# Side-chain swaps in a minibinder against cyanobacterial CheW

A strand-borne arginine stands out in this site on the CheW protein of Cyanophyceae, a positive charge beside a helical surface of leucines and phenylalanines. A three-helix minibinder of 64 residues was modelled against it. All structures and binding outcomes here were predicted by computation, and none was measured.

Target sequence: MSSLTTTDRLKELLPQLFNTQEFKGNNYLRFELTAEIIALIDLQYVQESLTINNDEITVVPNLPEYVMGLMSSHNQVFLAIDLAHLMGFAPTTVNLRQYQAIVIQDTSQMNLWGFTVKRVLGISRYQSEQFTSVNIEIPENLRPFVQKTVIESSSQGSNFSATNHSFLLDLTKLISTKISQLS

Starting binder: PSLRDLEMEFYRVAEGYLRGELRPRDVARAARRVVRYYERILKDRNNRNYLIYKELYERFKADL

The predicted pose of the binder on its target:
């Protein structure tokens, strides 16, 4: 690598940040819901993504099994919920020292929820044209809460020769159907 | 501001710099804002775009 100036490097990298389709799209947080399921949440609902220690969750009695307890962030206290378990899959949070959590702002109820997930994969950008409403092998437990599906063009997920689908979750429907009675 | 807002601002600043209208420090400051969003809000230092913004920040910050 000889003599790339800072300007030359900018010229090289700028198109990598702003290819035509990604530049016009919206941002989504991409994550593993289970070992086999990749999901998306519109970034506008995400207050933050963080790793929390097990001892930072305070167990609360008499709540459904998918509720891990109370957690806090930025002086707000809210429920930590195993998202896969909430949706009817096997729990992802048994006997772990640390959890990856996505803090969701529920604008309809002005509440925060901490969804623990198997692994946060990062941010992806998609245009509306990249989504489809066509049912493409959506797991039954997930189907009521999938708004749209995108077919990934690269196999950057953990799946081996599997389908490259990412499922956009309908958070409003998920929260209203499964969670709203908890508060 | 949203991540999209910060990225659009970086794009505008980068183009202005390439046209000779802005200085390296302007690019560094715009990149820093994106970098801080990833680091502080998302807490994600492995994202491909983050790594690109981080490199550009480091290269341009010499004038900060």
């Amino acid at each position: 690598m000889s003599s790339l100036t800072t300007t030359d490097r900018l010229k090289e990298l700028l198109p990598q940040l702003f290819n035509t389709q990604e530049f016009k799209g919206n941002n989504y947080l991409r994550f593993e819901l289970t070992a086999e399921i990749i999901a998306l949440i519109d970034l506008q609902y995400v207050q933050e993504s963080l790793t929390i220690n097990n001892d930072e969750i305070t167990v609360v009695p008499n709540l459904p099994e998918y509720v891990m307890g109370l957690m806090s962030s930025h002086n707000q206290v809210f429920l930590a919920i195993d998202l896969a378990h909430l949706m009817g899959f096997a729990p992802t949070t048994v006997n772990l020292r640390q959890y990856q959590a996505i803090v969701i702002q529920d604008t309809s109820q002005m509440n925060l929820w901490g969804f623990t997930v198997k692994r946060v994969l990062g941010i992806s950008r998609y245009q509306s044209e990249q989504f489809t409403s066509v049912n493409i092998e959506i797991p039954e437990n997930l189907r009521p809460f999938v708004q749209k599906t995108v077919i990934e063009s690269s196999s950057q997920g953990s799946n081996f020769s599997a389908t490259n689908h990412s499922f956009l979750l309908d958070l409003t429907k998920l929260i209203s159907t499964k969670i709203s009675q908890l508060s | 501001p949203s991540l999209r807002d910060l990225e659009m601002e970086f794009y505008r600043v980068a183009e202005g710099y390439l046209r000779g209208e802005l200085r390296p420090r302007d690019v560094a400051r715009a990149a820093r804002r994106v970098v801080r969003y990833y680091e502080r809000i998302l807490k994600d230092r492995n994202n491909r775009n983050y790594l690109i913004y981080k490199e550009l920040y480091e290269r341009f910050k010499a004038d900060l």

Each mutant was built on, and compared with, the best design so far, called the incumbent. All swaps were in the binder.

## R12N

R12, in the first helix, had no steady contact with the target. With asparagine there, predicted affinity was lower than the incumbent's. No reliable binding arrangement emerged. Contacts did not explain this, although asparagine suits helices poorly and may have unsettled the fold.

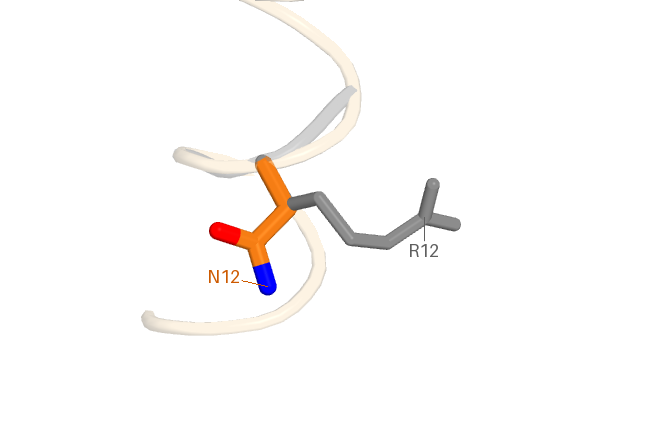
R12N on the earlier pose, with the old side chain gray, the new one orange and no target residue (blue in other close-ups) near enough to draw. Throughout, dashed lines are the polar contacts of just the one model drawn; a bond that most other predictions lack is treated as absent in the text.

## L3I, Y53L and E55D

L3 lay against the target's L43 and I123, Y53 touched its L17, and E55 formed a salt bridge with its R9. The computed change in binding was a decrease, and the model could not place the mutant with confidence. Aspartate's shorter reach or either altered hydrophobic shape could have been responsible.

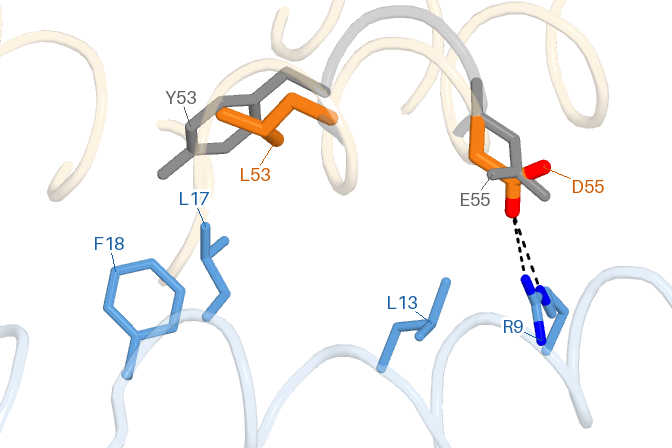
E55D and Y53L near target R9, L13, L17 and F18.

## F10N, A14R and K43N

F10 rested on the target's L14 and F18, and A14 on its L10 and L14, while K43 paired with its E48 and touched its L50. Binding was expected to be far weaker than the incumbent's. No dependable complex formed, plausibly because two polar side chains now faced a hydrophobic surface.

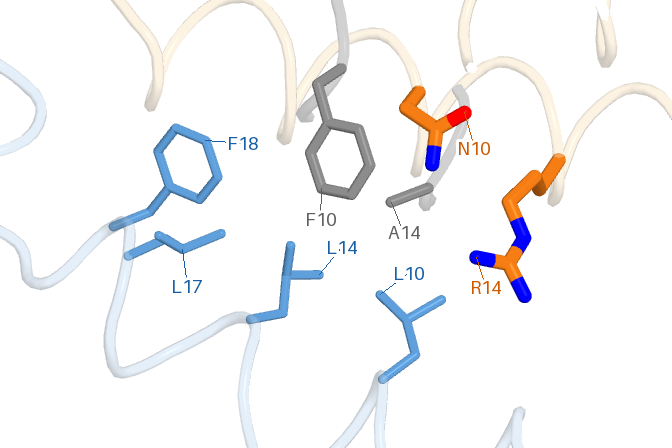
A14R and F10N on the earlier pose, with target L10, L14, L17 and F18.

## F10Y, I52H and E55Q

These swaps altered F10, the I52 that met the target's L13 and L17, and the E55 that bridged to its R9. Predicted engagement was severely impaired, leaving the placement uncertain. Added polarity against the leucines and the loss of a charge pair were both plausible causes.

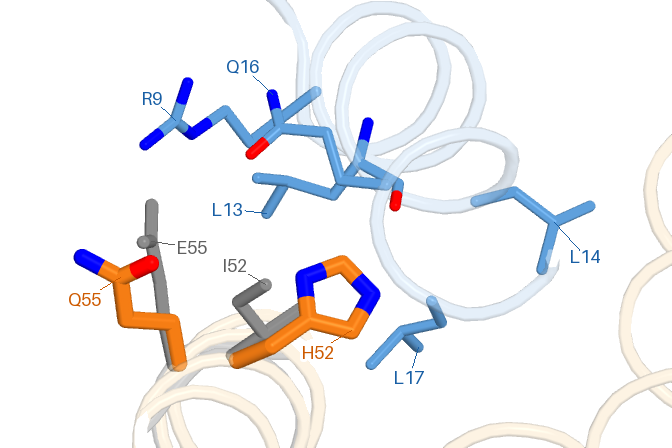
I52H and E55Q on the earlier pose, with target R9, L13, L14, Q16 and L17.

## P1M, E15M and Y37F

Neither P1 nor E15 had a steady target contact, and Y37, in the second helix, only grazed the target's L43. The mutant was predicted to hold on far more tightly and became the incumbent.

F37 settled against target L43, M15 brushed target L14, and M1 made no steady contact. The binder's R40 now lay against target E48 and hydrogen-bonded to the backbone of Q47. It also took over from I41 a backbone-to-backbone bond with target S49, while K43 lost its salt bridge. Removing the hydroxyl may have let the ring sit better against leucine, but no swap was tested alone.

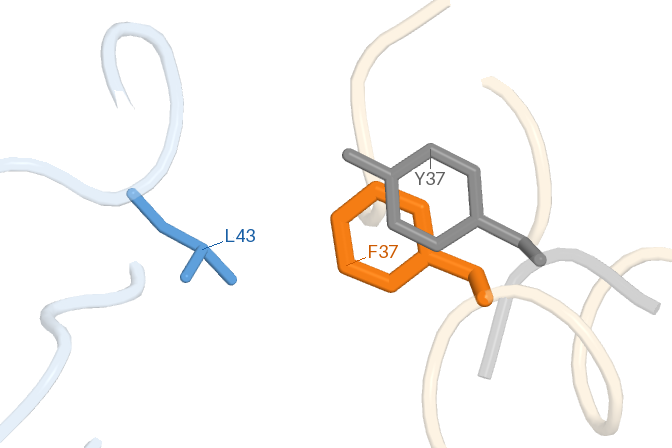
Y37F beside target L43.

## A14T, L18I and R59G

A14 touched the target's L10 and L14, L18 its L10 and K11, and R59 lay against its like-charged R9. The swaps badly compromised predicted affinity, and no trustworthy pose remained. Two β-branched residues and a glycine may have weakened the helices, outweighing any relief of repulsion.

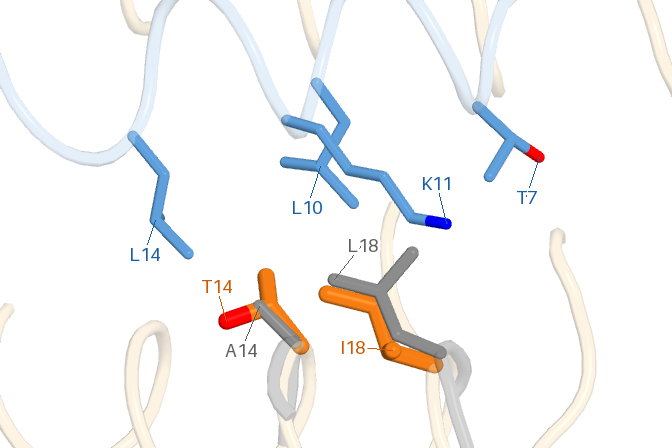
L18I and A14T near target T7, L10, K11 and L14.

## N49D

N49, early in the third helix, touched the target's L17. With aspartate there, modelled affinity was higher, and this mutant became the incumbent. D49 kept the leucine contact, while K43 gained contact with target S49, including a hydrogen bond to its backbone. The negative charge may have complemented the target's nearby R125 or stabilized the start of the helix, though no salt bridge to D49 appeared in this model.

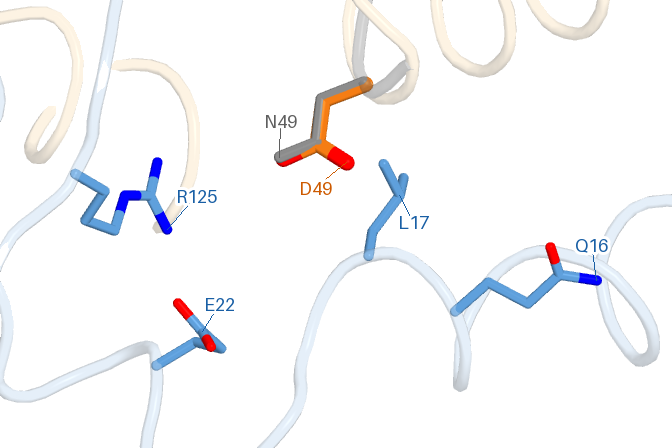
N49D with target Q16, L17, E22 and R125.

## E7A, L18K and L56E

E7 touched the target's F18 and formed a salt bridge with its R125. L18 and L56 both met its L10, with L56 also reaching L13. The predicted change was a large decrease in binding, with no well-defined complex. The swaps removed a charge pair and put charges against leucines, either of which could have been costly.

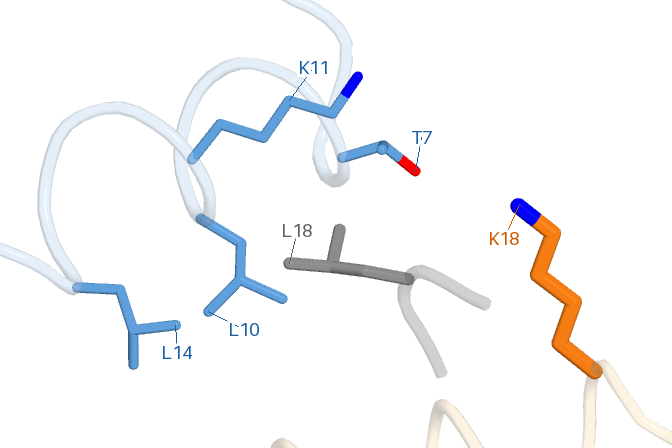
L18K on the earlier pose, with target T7, L10, K11 and L14.

## L18I, Y38A and D63Y

L18 lay on the target's L10 and K11, Y38 covered its I123, and D63 hydrogen-bonded to its T6. Much weaker binding was expected, and the model found no convincing placement. Losing the ring over I123 may have mattered, but L18I, now in two weakened mutants, was also suspect.

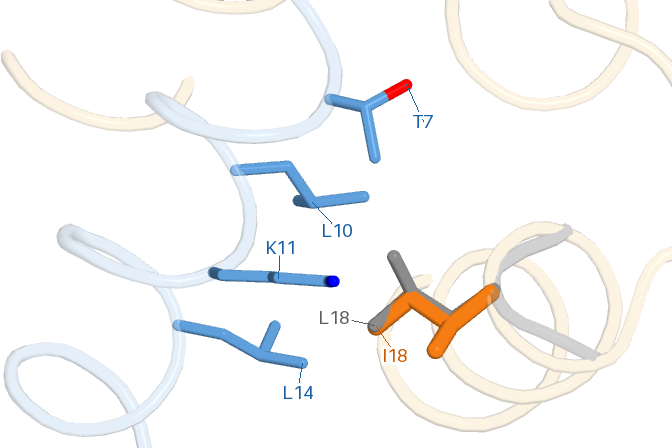
L18I on the earlier pose, with target T7, L10, K11 and L14.

## E7K, R48Y and Y53F

E7 paired with the target's R125, R48 hydrogen-bonded to the backbone of its Q16, and Y53 touched its L17. The computed engagement was greatly impaired, and the docking became unreliable. Lysine facing arginine probably replaced attraction with repulsion, although the other swaps may have contributed.

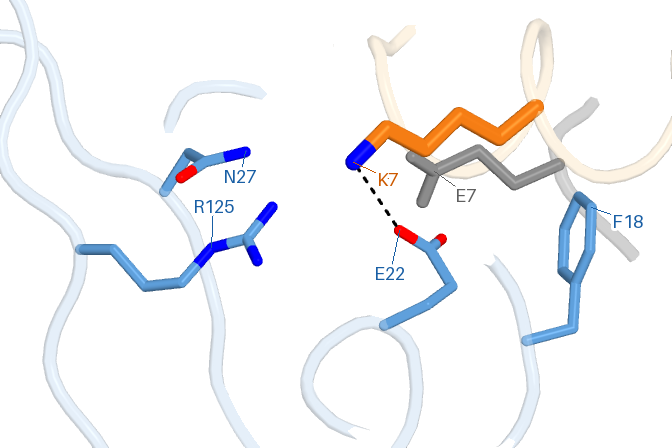
E7K with target F18, E22, N27 and R125.

## R4H, E7V and R40E

R4 hydrogen-bonded to the backbone of the target's F23 and G25, E7 bridged to its R125, and R40 lay along its Q47 to S49 stretch. The mutant was predicted to hold on far more loosely, without a credible pose. Histidine probably lacked arginine's reach, valine could form no salt bridge, and E40 would have faced the target's like-charged E48.

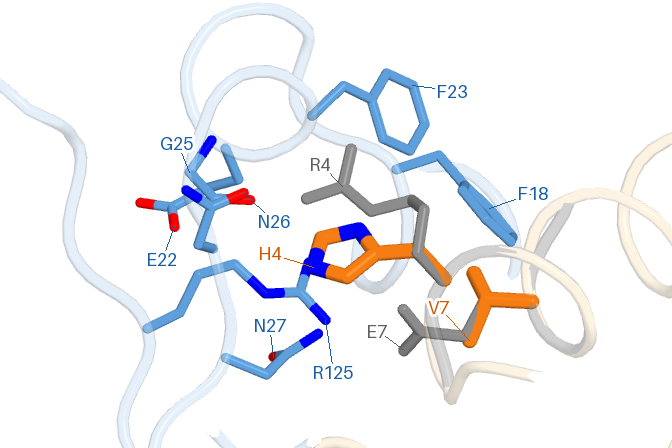
R4H and E7V on the earlier pose, with target residues including F18, F23, G25 and R125.

## E7Q, Y53F and F60R

E7 met the target's F18 and R125, Y53 its L17, and F60 its T6 and L10. These swaps sharply compromised computed affinity.

The binder adopted a different pose. Q7 hydrogen-bonded to target T6, F53 moved onto target L10, and R60 touched target T20 while bonding to the backbone of L17 and N19. Losing both a salt bridge and an aromatic contact may have released the original arrangement.

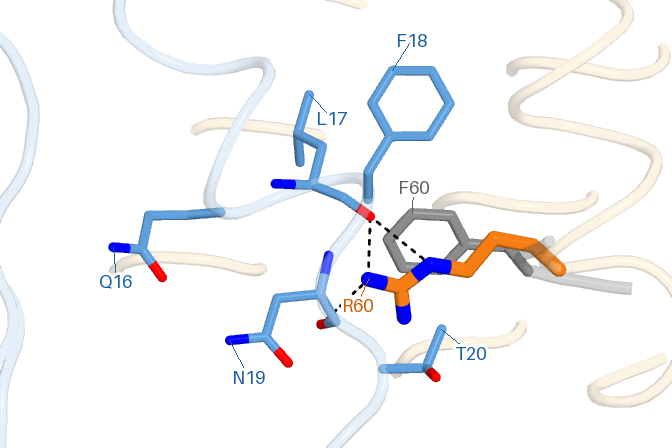
F60R with the old binder laid onto the new pose, near target Q16, L17, F18, N19 and T20.

## F10K, I41E and Y53H

F10 now spanned the target's L10, L14 and F18, I41 lay against its E48 and I123, and Y53 touched its L17. Predicted affinity was far lower, and the binder's position was unresolved. Each swap put a more polar group on a hydrophobic contact, so the damage could have been shared.

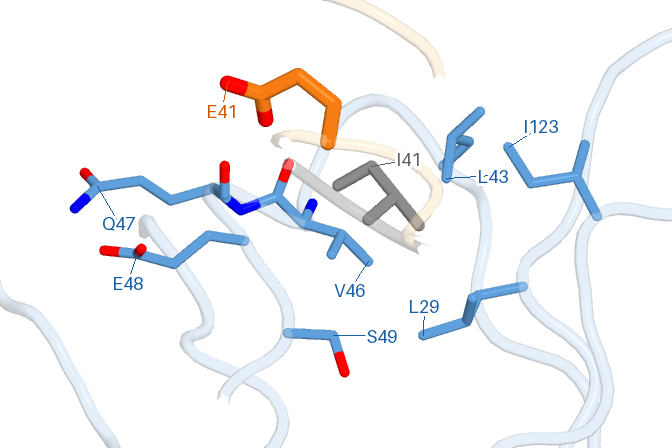
I41E on the earlier pose, with target residues including L43, E48, S49 and I123.

## A14F, Y53I and E55Y

A14 sat against the target's L10 and L14, Y53 against its L17, and E55 paired with its R9. The modelled change was a steep decrease in binding, with no secure pose. Phenylalanine may have overfilled the space alanine occupied, and tyrosine could not preserve the salt bridge.

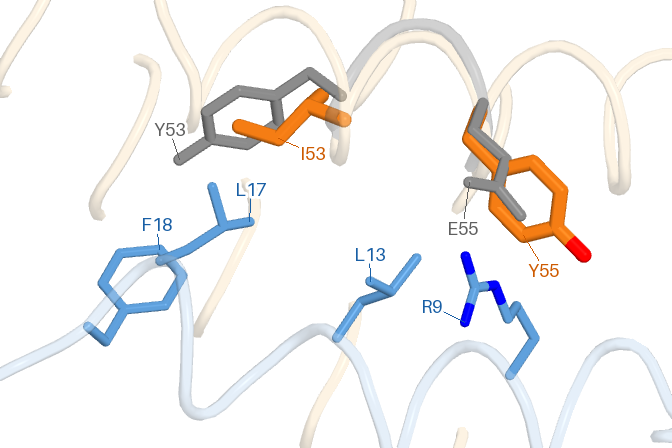
E55Y and Y53I on the earlier pose, with target R9, L13, L17 and F18.

## L42Y, K43I and D44S

In the loop after the second helix, L42 touched the target's G122 and I123, K43 met its S49 and L50, and D44 had no steady partner. Binding was expected to be on par with that of the incumbent, which was retained. Y42 shifted to target S49, while I43 and S44 made no steady contact. The loop appeared tolerant, though gains and losses could have cancelled.

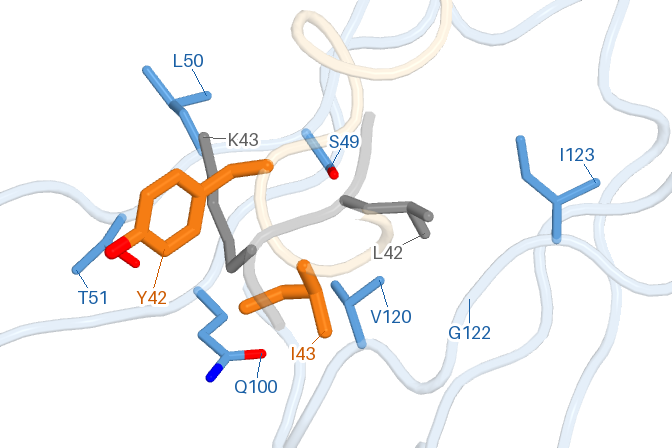
L42Y and K43I with target residues including S49, L50, G122 and I123.

## I41D

I41, at the end of the second helix, lay against the target's E48 and I123. With this single swap, predicted engagement was severely impaired, and no reliable complex was obtained. An acid here would lose the hydrophobic contact and face the negative E48, an explanation that also fitted the earlier mutant containing I41E.

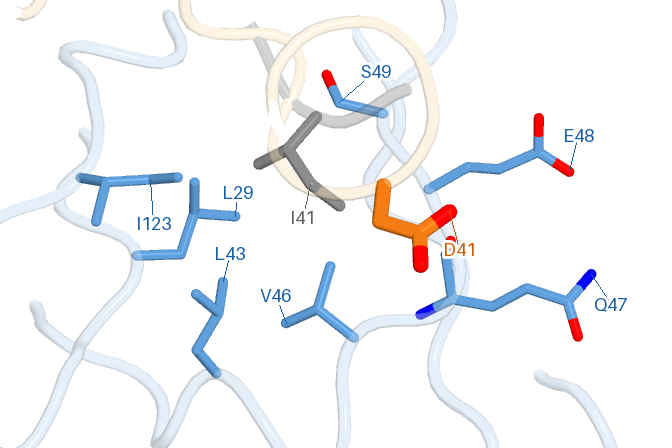
I41D on the earlier pose, with target residues including L43, E48, S49 and I123.

## R12N on the N49D incumbent

R12 still had no steady target contact. With asparagine in its place, the binder was predicted to hold on far more loosely and again could not be placed with confidence. The repeated loss suggested an indirect role, perhaps in supporting the first helix.

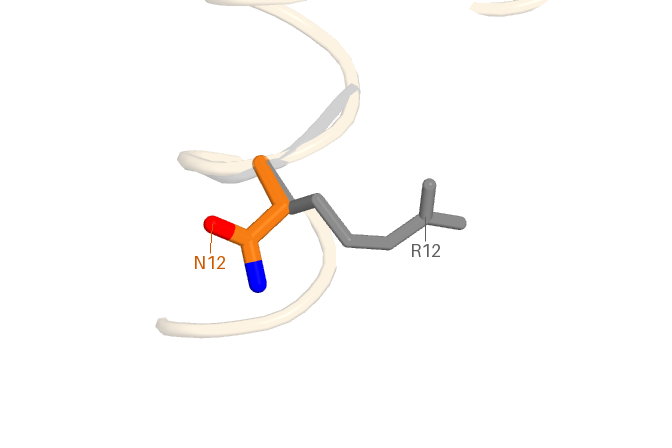
R12N on the earlier pose, with no target residue near enough to draw.

## D44E, R45Y and K54R

D44 and R45 in the loop, and K54 in the third helix, all lacked steady target contacts. The swaps boosted predicted affinity, and the mutant became the incumbent. None of the new side chains made a steady contact either, so the gain had no direct explanation at the interface.

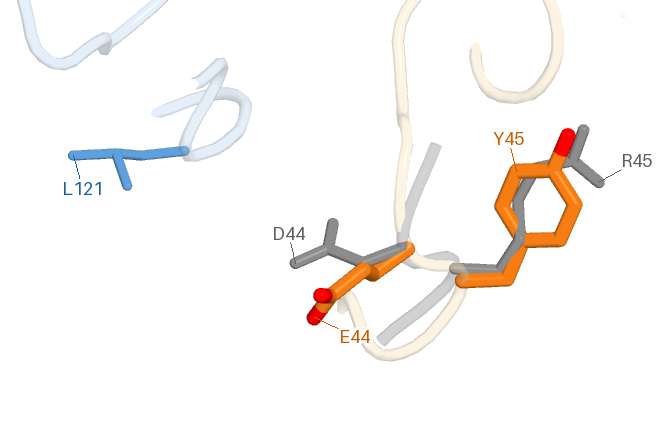
D44E and R45Y near target L121.

## The final design

The best design overall carried P1M, E15M, Y37F, D44E, R45Y, N49D and K54R. Its interface was modelled with confidence, and its predicted binding was far better than the starting binder's. In this model, target R125 formed salt bridges with both E7 and D49 and a hydrogen bond with Y38.

Final binder: MSLRDLEMEFYRVAMGYLRGELRPRDVARAARRVVRFYERILKEYNNRDYLIYRELYERFKADL

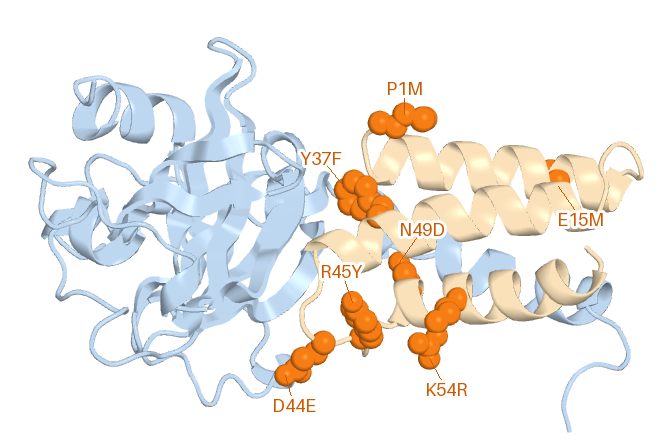
The final complex, with the target pale blue, the binder pale orange and side chains that differ from the start as orange spheres.

## What the predictions favored

The predictions favored hydrophobic cover for the target's L10, L13, L14, L17, F18 and F23. The binder supplied it with rings at 10, 11, 17, 53 and 60, aliphatic side chains at 8, 18, 52 and 56, and a small alanine at 14. A second patch, the target's L43 and I123, took the binder's L3, F37, Y38 and I41.

Around these patches, the favored design placed acids at 7 and 49 for target R125 and at 55 for target R9. Its arginines at 4, 40 and 48 bonded to the target's backbone, while loop positions 42 to 45 accepted changes.

The clearest things to avoid were aspartate at 41 and asparagine at 12, each unfavorable alone. Polar groups on the hydrophobic patches, bulk at 14 and loss of the acids at 7 or 55 also accompanied weaker predicted binding, but were tested only alongside other swaps.